# Fitting a nanobody to a Marinomonas ankyrin repeat protein

A lone lysine stood out in this binding site, a positive charge on a loop in a surface rich in aromatic and aliphatic side chains. It belonged to our target, a set of three ankyrin repeats from Marinomonas.

The target sequence: MSNMNSSSHELQETLNQLTNDYIESEDLGDGHTLLVAACFDNDLDALKIFHKKGVDFTVRNHIGTSTLEACAMNGSIECLSYILENHIVDEMINEQEPMSGFYPAFYAASQNFEDCYNLLKQYGADVNMEGPFDKTASEVLQLIKEQAN

The starting binder, a 124-residue nanobody: DVQLVESGGGLVQAGGSLRLSCAASGFTLNDLFVYWGRQAPGKGREWVSGIEGIEGDIAYASSVKGRFTISRDNAKNTLYLQMNNLKPEDTALYYCARFARRDEADSPSDLFHWGQGTQVTVSS

Folding the sequences together gives this model.
């Protein structure tokens, strides 16, 4: 990806002209959407544009991934911080992904993204909620950290 | 490329048994999580059983515990689901899926993969 000022400006203008429904729901291939992809990619500039436009951050992509889950899966700490600090999707912090049954803190724990895990916990994530495999996010993080030692 | 291909579904009477297979290619079945899910007609998707790659623990949804057994054959790179004492409420499209470690994936879009699924229909 090129990081040129003129290319960035054209991208931001393009994003501003897209409809909110397109940003939320258009399947770009393999179930991905612009909104959730920005979270996966830690693309804070795009995310701020979407927030200013009134995009509905509660919309999951066609895979069933939420904005918080995408941040947690990839360690997207800047996007995660922005979403949480602005209280954009507080109601989703403990929601389970429909296909897998995972929740945002579980994803962060499973990938050993402790910064995302701690931030989610700070904003109300229940890290002791039972998830898949009869484990909690806190148990998964402990196990992964013990294996690193 | 990562690929998951399910097989072994079919029509079976209540009380019967089926064994589902999931042939995996492009990765090994030692990812963070490998599992079976299902989707009944007109209903949301449901996690069924999985193997986690941290300790190797196996877990089952309460609705299938004691009736279903997950296993894997690493030499064949194949995940199995043995389903016994089948009930009409087990009727669903069954998928296998995997969730990879982030440091083993080329991009965030490569973290999850699942197959097209295999249909299981249990008649009363």
């Amino acid at each position: 990806m090129s990081n040129m000022n003129s290319s960035s400006h054209e991208l931001q203008e393009t994003l501003n002209q897209l409809t909110n429904d397109y940003i939320e729901s258009e399947d770009l291939g393999d179930g991905h959407t612009l909104l959730v992809a920005a979270c996966f990619d830690n693309d804070l500039d795009a995310l701020k544009i979407f927030h200013k436009k009134g995009v509905d951050f509660t919309v999951r992509n066609h895979i069933g991934t939420s904005t918080l889950e995408a941040c947690a899966m990839n360690g997207s700490i800047e996007c995660l911080s922005y979403i949480l600090e602005n209280h954009i999707v507080d109601e989703m912090i403990n929601e389970q992904e429909p296909m897998s049954g995972f929740y945002p803190a579980f994803y962060a724990a499973s990938q050993n993204f402790e910064d995302c895990y701690n931030l989610l916990k700070q904003y109300g994530a229940d890290v002791n909620m039972e998830g898949p495999f009869d484990k909690t996010a806190s148990e998964v993080l402990q196990l992964i950290k013990e294996q690193a030692n | 490329d990562v690929q998951l291909v399910e097989s072994g579904g079919g029509l079976v009477q209540a009380g019967g048994s089926l064994r589902l297979s999931c042939a995996a290619s492009g990765f090994t079945l030692n990812d963070l999580f490998v599992y079976w899910g299902r989707q009944a007609p007109g209903k949301g998707r449901e996690w069924v059983s999985g193997i986690e790659g941290i300790e190797g623990d196996i877990a089952y949804a309460s609705s299938v515990k004691g009736r279903f057994t997950i296993s894997r054959d690493n030499a064949k790179n194949t995940l199995y689901l043995q389903m016994n004492n089948l009930k009409p409420e087990d009727t669903a499209l069954y998928y296998c899926a995997r969730f990879a470690r982030r440091d083993e994936a080329d991009s965030p879009s490569d973290l999850f993969h699942w197959g097209q699924g295999t249909q299981v229909t249990v008649s009363s």

Every complex here was modelled, and every binding outcome was predicted from those models rather than measured. Numbering runs sequentially along each chain, without an antibody scheme. A script made each variant from the best design so far, which I'll call the incumbent.

## 1. Phenylalanine 112 to leucine

If I had to sum up the prediction for phenylalanine 112 to leucine in a word, it'd be better. This CDR3 ring had rested against the target's Met73 and Tyr107, whereas leucine met its Ile63. Nearby, binder Leu111 gained contact with target Asn74, so perhaps the smaller side chain let the loop settle. This variant became the incumbent.

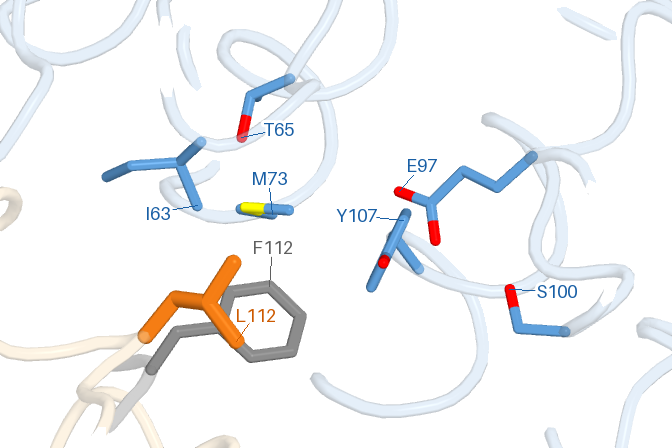
Phenylalanine 112 to leucine, with the old side chain gray, the new one orange, and target residues including Ile63, Met73 and Tyr107 blue. Dashes in these pictures mark polar contacts in a single prediction; only those that persist from model to model count as bonds in the text.

## 2. Glutamate 55 to lysine

Here's what glutamate 55 to lysine did to this binder: it left predicted affinity about unchanged. Reversing this CDR2 charge removed a salt bridge to target Lys135 but preserved contact with target Leu143. That bridge seemed dispensable, perhaps because other CDR2 acids also served the lysine. The incumbent stayed.

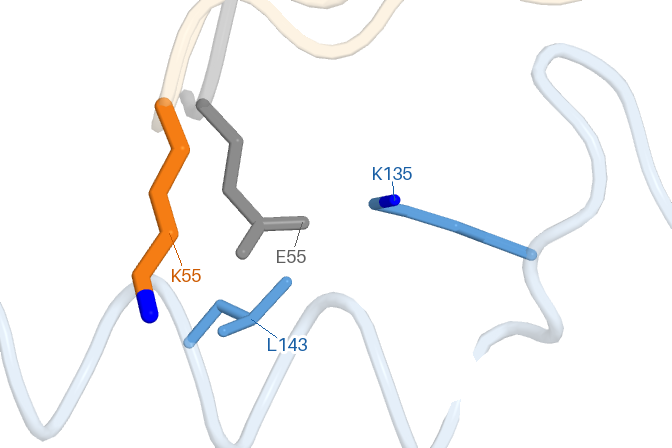
Glutamate 55 to lysine, beside target Lys135 and Leu143.

## 3. Leucine 32 to threonine, alanine 59 to tyrosine, phenylalanine 99 to tyrosine

For the variant combining leucine 32 to threonine, alanine 59 to tyrosine and phenylalanine 99 to tyrosine, predicted affinity fell. Both tyrosines added hydrogen bonds, Tyr59 to target Lys135 and Tyr99 to target Ser110 and Gln111. But in CDR1, Thr32 lost leucine's contacts with that same serine and glutamine, and binder Glu52 lost its salt bridge. Those losses may have outweighed the new bonds, and the variant was dropped.

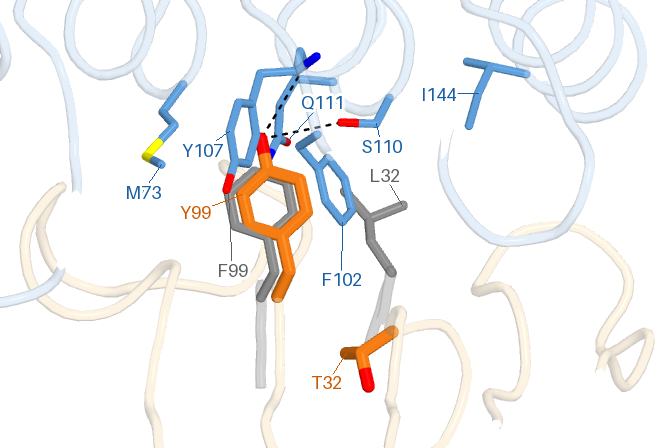
Phenylalanine 99 to tyrosine and leucine 32 to threonine, near target Tyr107, Ser110 and Gln111.

## 4. Glutamate 52 to aspartate

Relative to the incumbent, glutamate 52 to aspartate gave a binder predicted to be about equivalent. The shorter CDR2 acid still lay against target Phe133 and paired with target Lys135, so either length could apparently deliver the charge. The incumbent kept its glutamate.

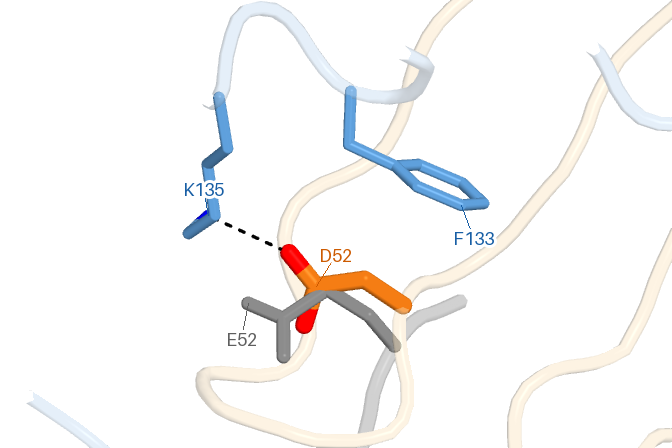
Glutamate 52 to aspartate, with target Phe133 and Lys135.

## 5. Tyrosine 35 to leucine, glutamate 52 to aspartate, phenylalanine 99 to leucine

Tyrosine 35 to leucine, glutamate 52 to aspartate and phenylalanine 99 to leucine were evaluated together, and the computed call was favorable. In CDR1, Tyr35 had lacked a stable partner, while leucine nestled against the target's nonpolar Phe102 and Phe133. Binder Leu99 retained target Met73 and Tyr107 but released Gln111, and binder Asp52 maintained the salt bridge. Since the aspartate alone had been neutral, I suspect one or both leucines helped. All three mutations went forward.

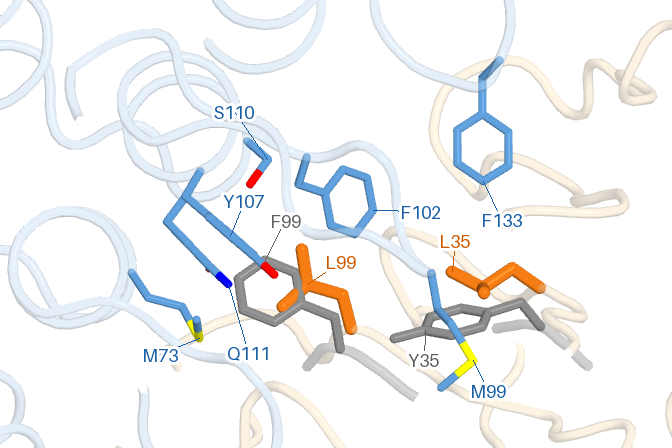
Phenylalanine 99 to leucine and tyrosine 35 to leucine, among target Met73, Phe102, Tyr107 and Phe133.

## 6. Glutamate 55 to lysine, alanine 105 to valine, serine 107 to aspartate

In a word, the prediction for glutamate 55 to lysine, alanine 105 to valine and serine 107 to aspartate was better. The contacts didn't explain why. Binder Lys55 again gave up the bridge to target Lys135. In CDR3, Val105 had no lasting contact, like the alanine before it, and Asp107 replaced an unengaged serine with a negative charge near target Asp41, normally a repulsive arrangement. Still, this variant became the incumbent.

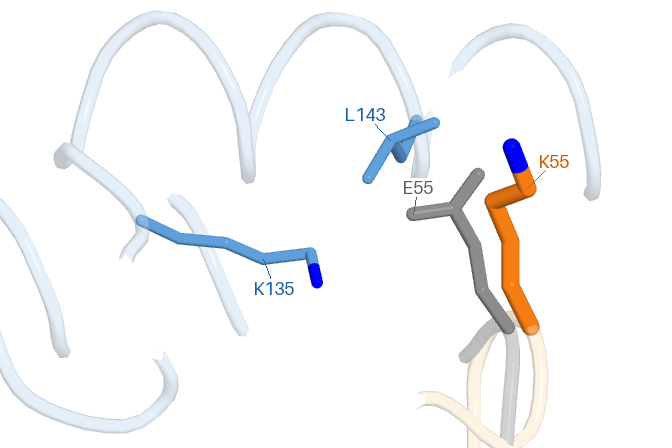
Glutamate 55 to lysine, with target Lys135 and Leu143.

## 7. Phenylalanine 33 to tryptophan, aspartate 57 to glutamate, serine 109 to tryptophan

Here's what phenylalanine 33 to tryptophan, aspartate 57 to glutamate and serine 109 to tryptophan did: they kept modelled affinity roughly level. Binder Trp33 held phenylalanine's partners and added target Val140, while binder Glu57 preserved a bridge to target Lys135. In CDR3, Trp109 extended beyond the target's His32 to its Ala37, Phe40 and Asp41. Contacts lost at binder positions 32, 35 and 55 may have offset these gains. Nothing was carried forward.

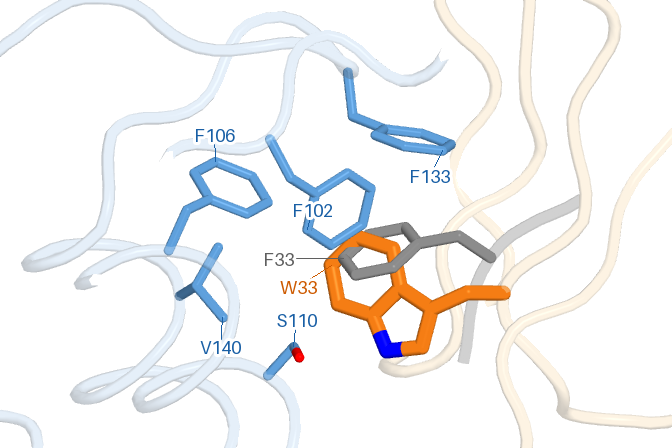
Phenylalanine 33 to tryptophan, among target Phe102, Phe106, Phe133 and Val140.

## 8. Phenylalanine 33 to aspartate, isoleucine 54 to phenylalanine, leucine 112 to asparagine

With phenylalanine 33 to aspartate, isoleucine 54 to phenylalanine and leucine 112 to asparagine, predicted affinity fell steeply. Binder Phe33 had sat among the target's Phe102, Phe106, Ser110 and Phe133, and aspartate retained only the last. Binder Phe54 kept a backbone hydrogen bond to target Gln147, and binder Asn112 gained a hydrogen bond to target Tyr107. A charge in an aromatic patch was my leading suspect, though it wasn't tested alone. The incumbent stood.

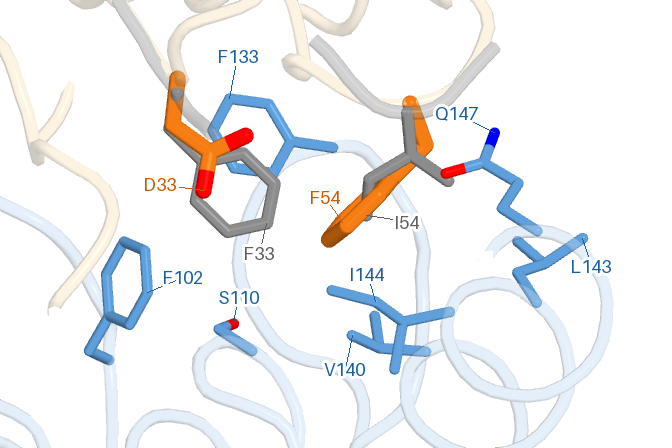
Isoleucine 54 to phenylalanine and phenylalanine 33 to aspartate, near target Phe102, Phe133, Ile144 and Gln147.

## 9. Leucine 35 to tyrosine, arginine 101 to leucine, proline 108 to serine

Relative to the incumbent, leucine 35 to tyrosine, arginine 101 to leucine and proline 108 to serine made a poorer predicted binder. Binder Tyr35 kept leucine's partners and added target Ser100. In CDR3, Leu101 forfeited arginine's hydrogen bond to target Gln147, while Ser108 left target Asn74 and hydrogen-bonded to the target's Asp41 and Phe40 backbone. I couldn't assign the decline to any one mutation, and none was kept.

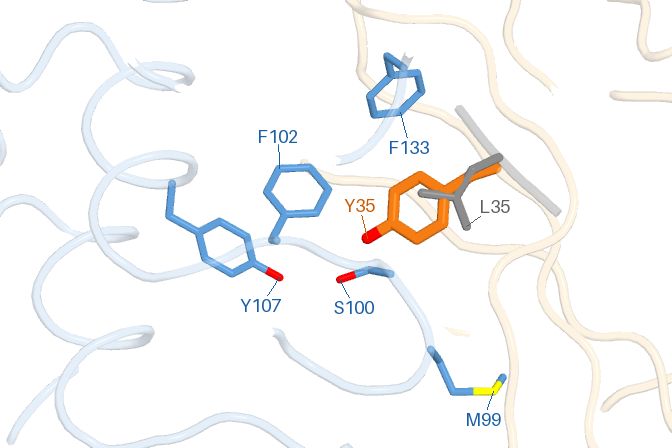
Leucine 35 to tyrosine, beside target Ser100, Phe102 and Phe133.

## 10. Leucine 111 to isoleucine

Leucine 111 to isoleucine was evaluated for its effect on binding, and the computed call was neutral. Both isomers leaned on target Met73 from CDR3, suggesting that the flexible methionine accommodated either branching pattern. The incumbent retained leucine.

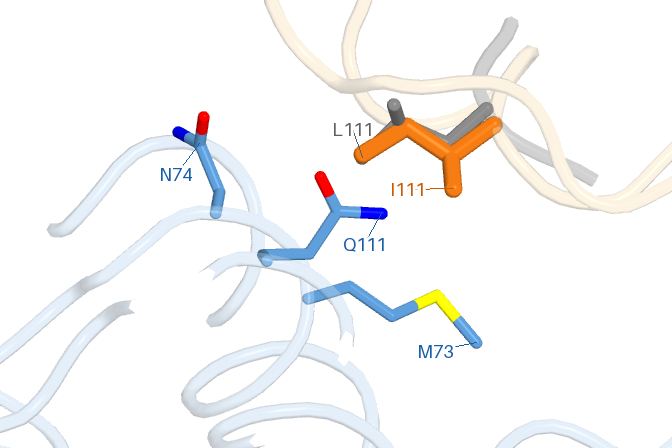
Leucine 111 to isoleucine, with target Met73, Asn74 and Gln111.

## 11. Leucine 32 to alanine, phenylalanine 33 to methionine, leucine 35 to methionine

My one word for the predicted effect of leucine 32 to alanine, phenylalanine 33 to methionine and leucine 35 to methionine would be worse. In CDR1, Ala32 no longer reached target Ser110, Met33 lost target Phe106, and Met35 traded target Phe133 for Ser100. Smaller or floppier side chains probably fitted this aromatic surface less snugly. The variant was set aside.

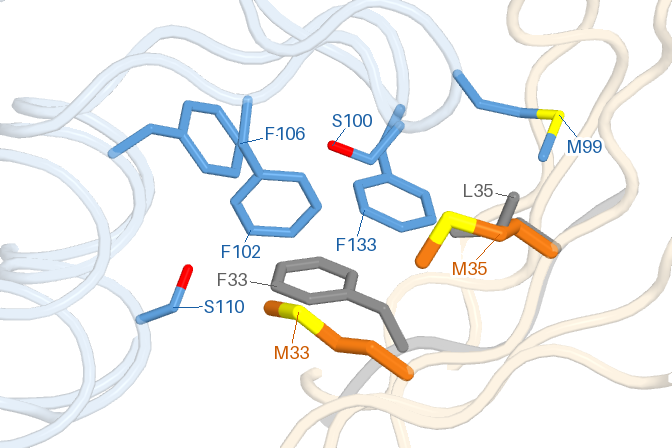
Phenylalanine 33 to methionine and leucine 35 to methionine, among target Ser100, Phe102, Phe106 and Phe133.

## 12. Proline 108 to leucine

Here's what proline 108 to leucine did: it lowered predicted affinity. Proline had contacted the target's Phe40 and Asn74, and leucine kept only Phe40. Proline also restricts the backbone, so the cost may have come from loosening CDR3 as well as from a poorer fit. Proline stayed.

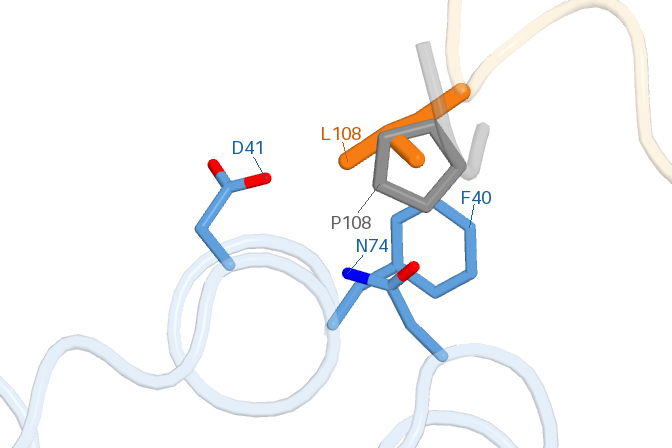
Proline 108 to leucine, near target Phe40, Asp41 and Asn74.

## 13. Leucine 112 to phenylalanine

For the leucine 112 to phenylalanine variant, expected affinity dropped far below the incumbent's. Leucine had only grazed the target's Ile63, Met73 and Tyr107, and the restored ring merely brushed its Glu97, Ser100 and Tyr107. Binder Trp114 shifted from target Ser100 to Ile63. Such light contacts hardly explained so large a loss, though the ring may have displaced its neighbors. The direction agreed with the first variant, and leucine remained.

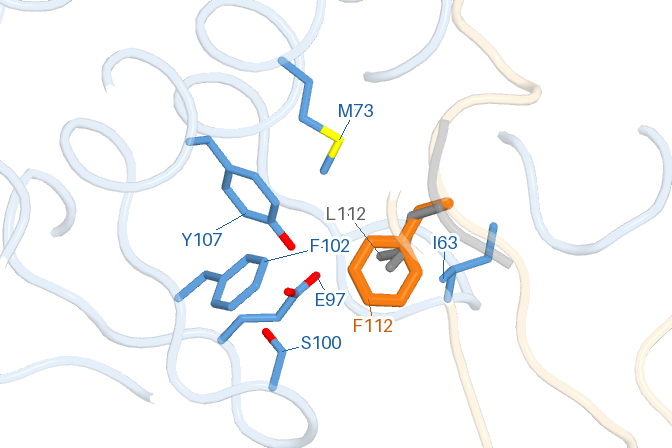
Leucine 112 to phenylalanine, among target Ile63, Met73, Glu97, Ser100 and Tyr107.

## 14. Leucine 99 to valine

Compared with the incumbent, leucine 99 to valine gave a weaker binder in the models. This CDR3 leucine had pressed against the rings of target Phe102 and Tyr107, which valine only skimmed. One carbon shorter, valine apparently lacked the reach to fill that space, and it wasn't adopted.

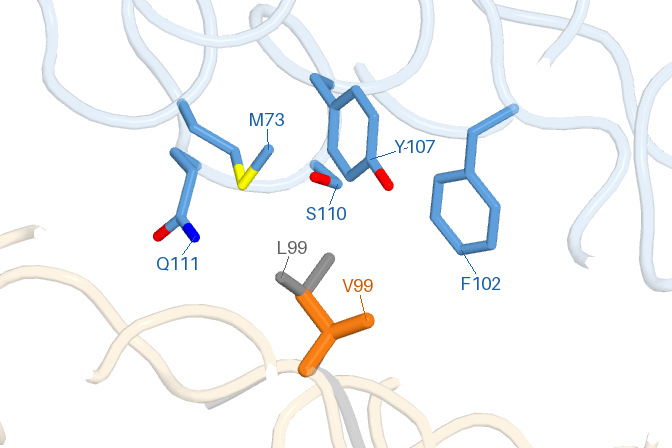
Leucine 99 to valine, beside target Phe102, Tyr107 and Gln111.

## 15. Aspartate 52 to glutamine

When aspartate 52 to glutamine was evaluated, the predicted effect was strongly unfavorable. The neutral amide lost the salt bridge to target Lys135 and made only glancing contacts, while CDR1 lost some packing against target Phe102 and Phe106. Glutamate, about glutamine's size, had earlier matched aspartate, so I inferred that charge mattered more than length. The incumbent kept aspartate.

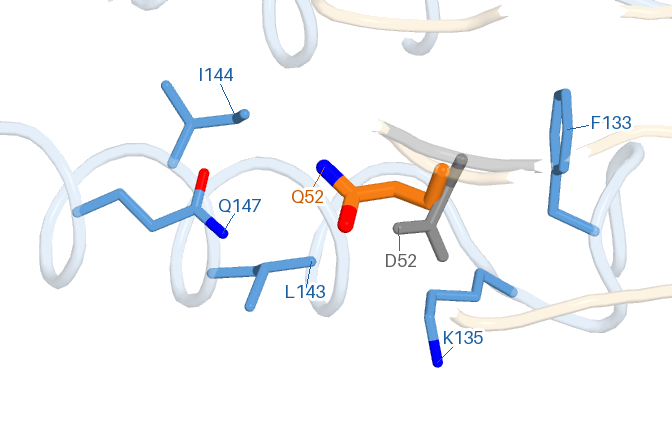
Aspartate 52 to glutamine, with target Phe133, Lys135, Leu143 and Ile144.

## 16. Phenylalanine 33 to methionine

Summed up in a word, the prediction for phenylalanine 33 to methionine was worse. Methionine still reached the target's Phe102, Phe106 and Phe133, but lost its Ser110. With this mutation now isolated, hydrophobicity alone looked insufficient, and a broad, rigid ring probably suited the patch better. Phenylalanine stayed.

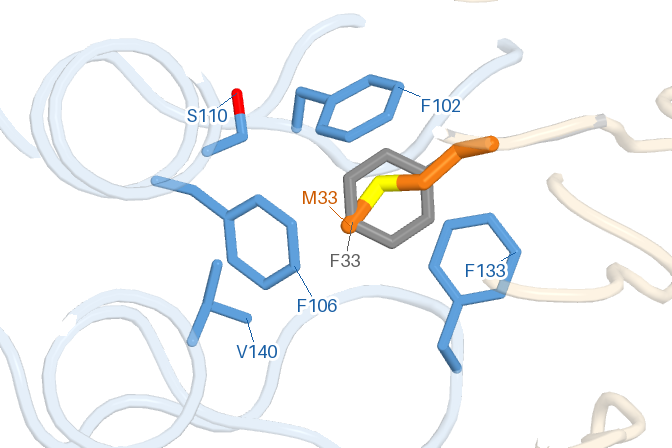
Phenylalanine 33 to methionine, among target Phe102, Phe106, Ser110 and Phe133.

## 17. Aspartate 52 to glutamate, arginine 101 to leucine, proline 108 to serine

Here's what aspartate 52 to glutamate, arginine 101 to leucine and proline 108 to serine did together: they reduced computed affinity. This time binder Glu52 touched target Lys135 without a salt bridge. Binder Leu101 again lost the bond to target Gln147, while binder Ser108 kept proline's partners and added hydrogen bonds. That CDR3 pair had now appeared in two poorer variants, which was suggestive, but it was never tested separately. The incumbent held.

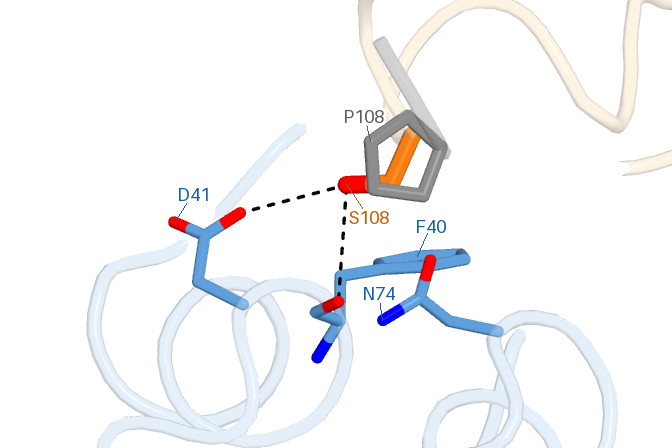
Proline 108 to serine, beside target Phe40, Asp41 and Asn74.

## 18. Glycine 53 to proline

For the glycine 53 to proline variant, predicted affinity stayed about level. Either residue made only faint contact with target Gln147. Although neighboring contacts shuffled, CDR2 seemed to tolerate the stiffer backbone without benefiting, and glycine was retained.

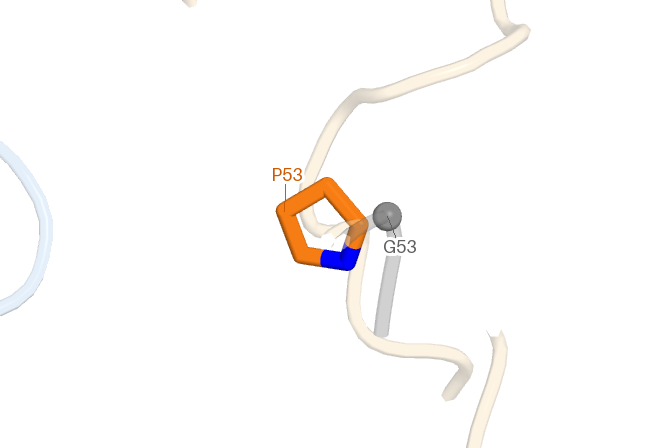
Glycine 53 to proline, with no target residue near enough to be drawn.

## What this target wanted

The best design was variant 6, predicted to bind far better than the starting nanobody. Its new residues were Leu35, Asp52, Lys55, Leu99, Val105, Asp107 and Leu112.

Its sequence: DVQLVESGGGLVQAGGSLRLSCAASGFTLNDLFVLWGRQAPGKGREWVSGIDGIKGDIAYASSVKGRFTISRDNAKNTLYLQMNNLKPEDTALYYCARLARRDEVDDPSDLLHWGQGTQVTVSS

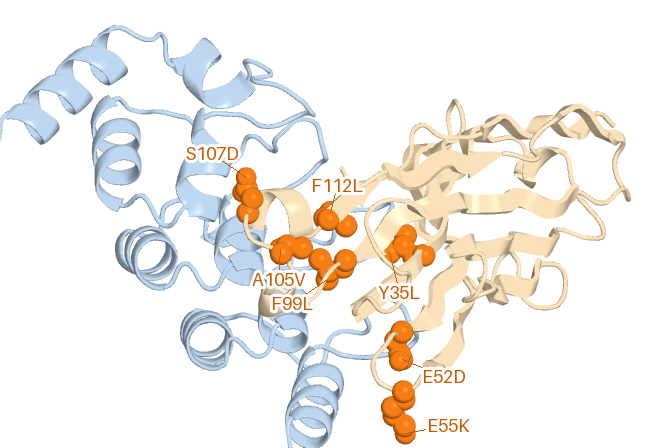
The final complex, with the target pale blue, the binder pale orange and the side chains that differ from the start as orange spheres.

The predictions favored an acid at binder position 52, salt-bridged to target Lys135. Binder Asp57 shared that lysine, while the acid at 55 was expendable. Against the target's Phe102, Phe106, Tyr107 and Phe133, they favored a binder with an aromatic ring at 33 and leucine's reach at 99. Binder Leu35 also fitted there, although its contribution, like those of binder Val105 and Asp107, was never isolated. Further along CDR3, they preferred proline at 108 and leucine at 112, and accepted leucine or isoleucine at 111.

Other contacts completed the modelled interface without being tested singly. Binder Ile54 and Arg101 hydrogen-bonded to target Gln147, binder Arg102 engaged target Asn74 and Gln111, and the framework's Arg45, Trp47 and Trp114 lined the target loop from Glu97 to Ser100.

In the binder, the predictions argued most strongly against neutralizing position 52 or restoring phenylalanine at 112. They also disfavored a nonaromatic residue at 33, valine at 99 and leucine at 108. Added hydrogen bonds and larger side chains did not reliably pay. What the models favored was a well-placed negative charge beside hydrophobic side chains sized to fit.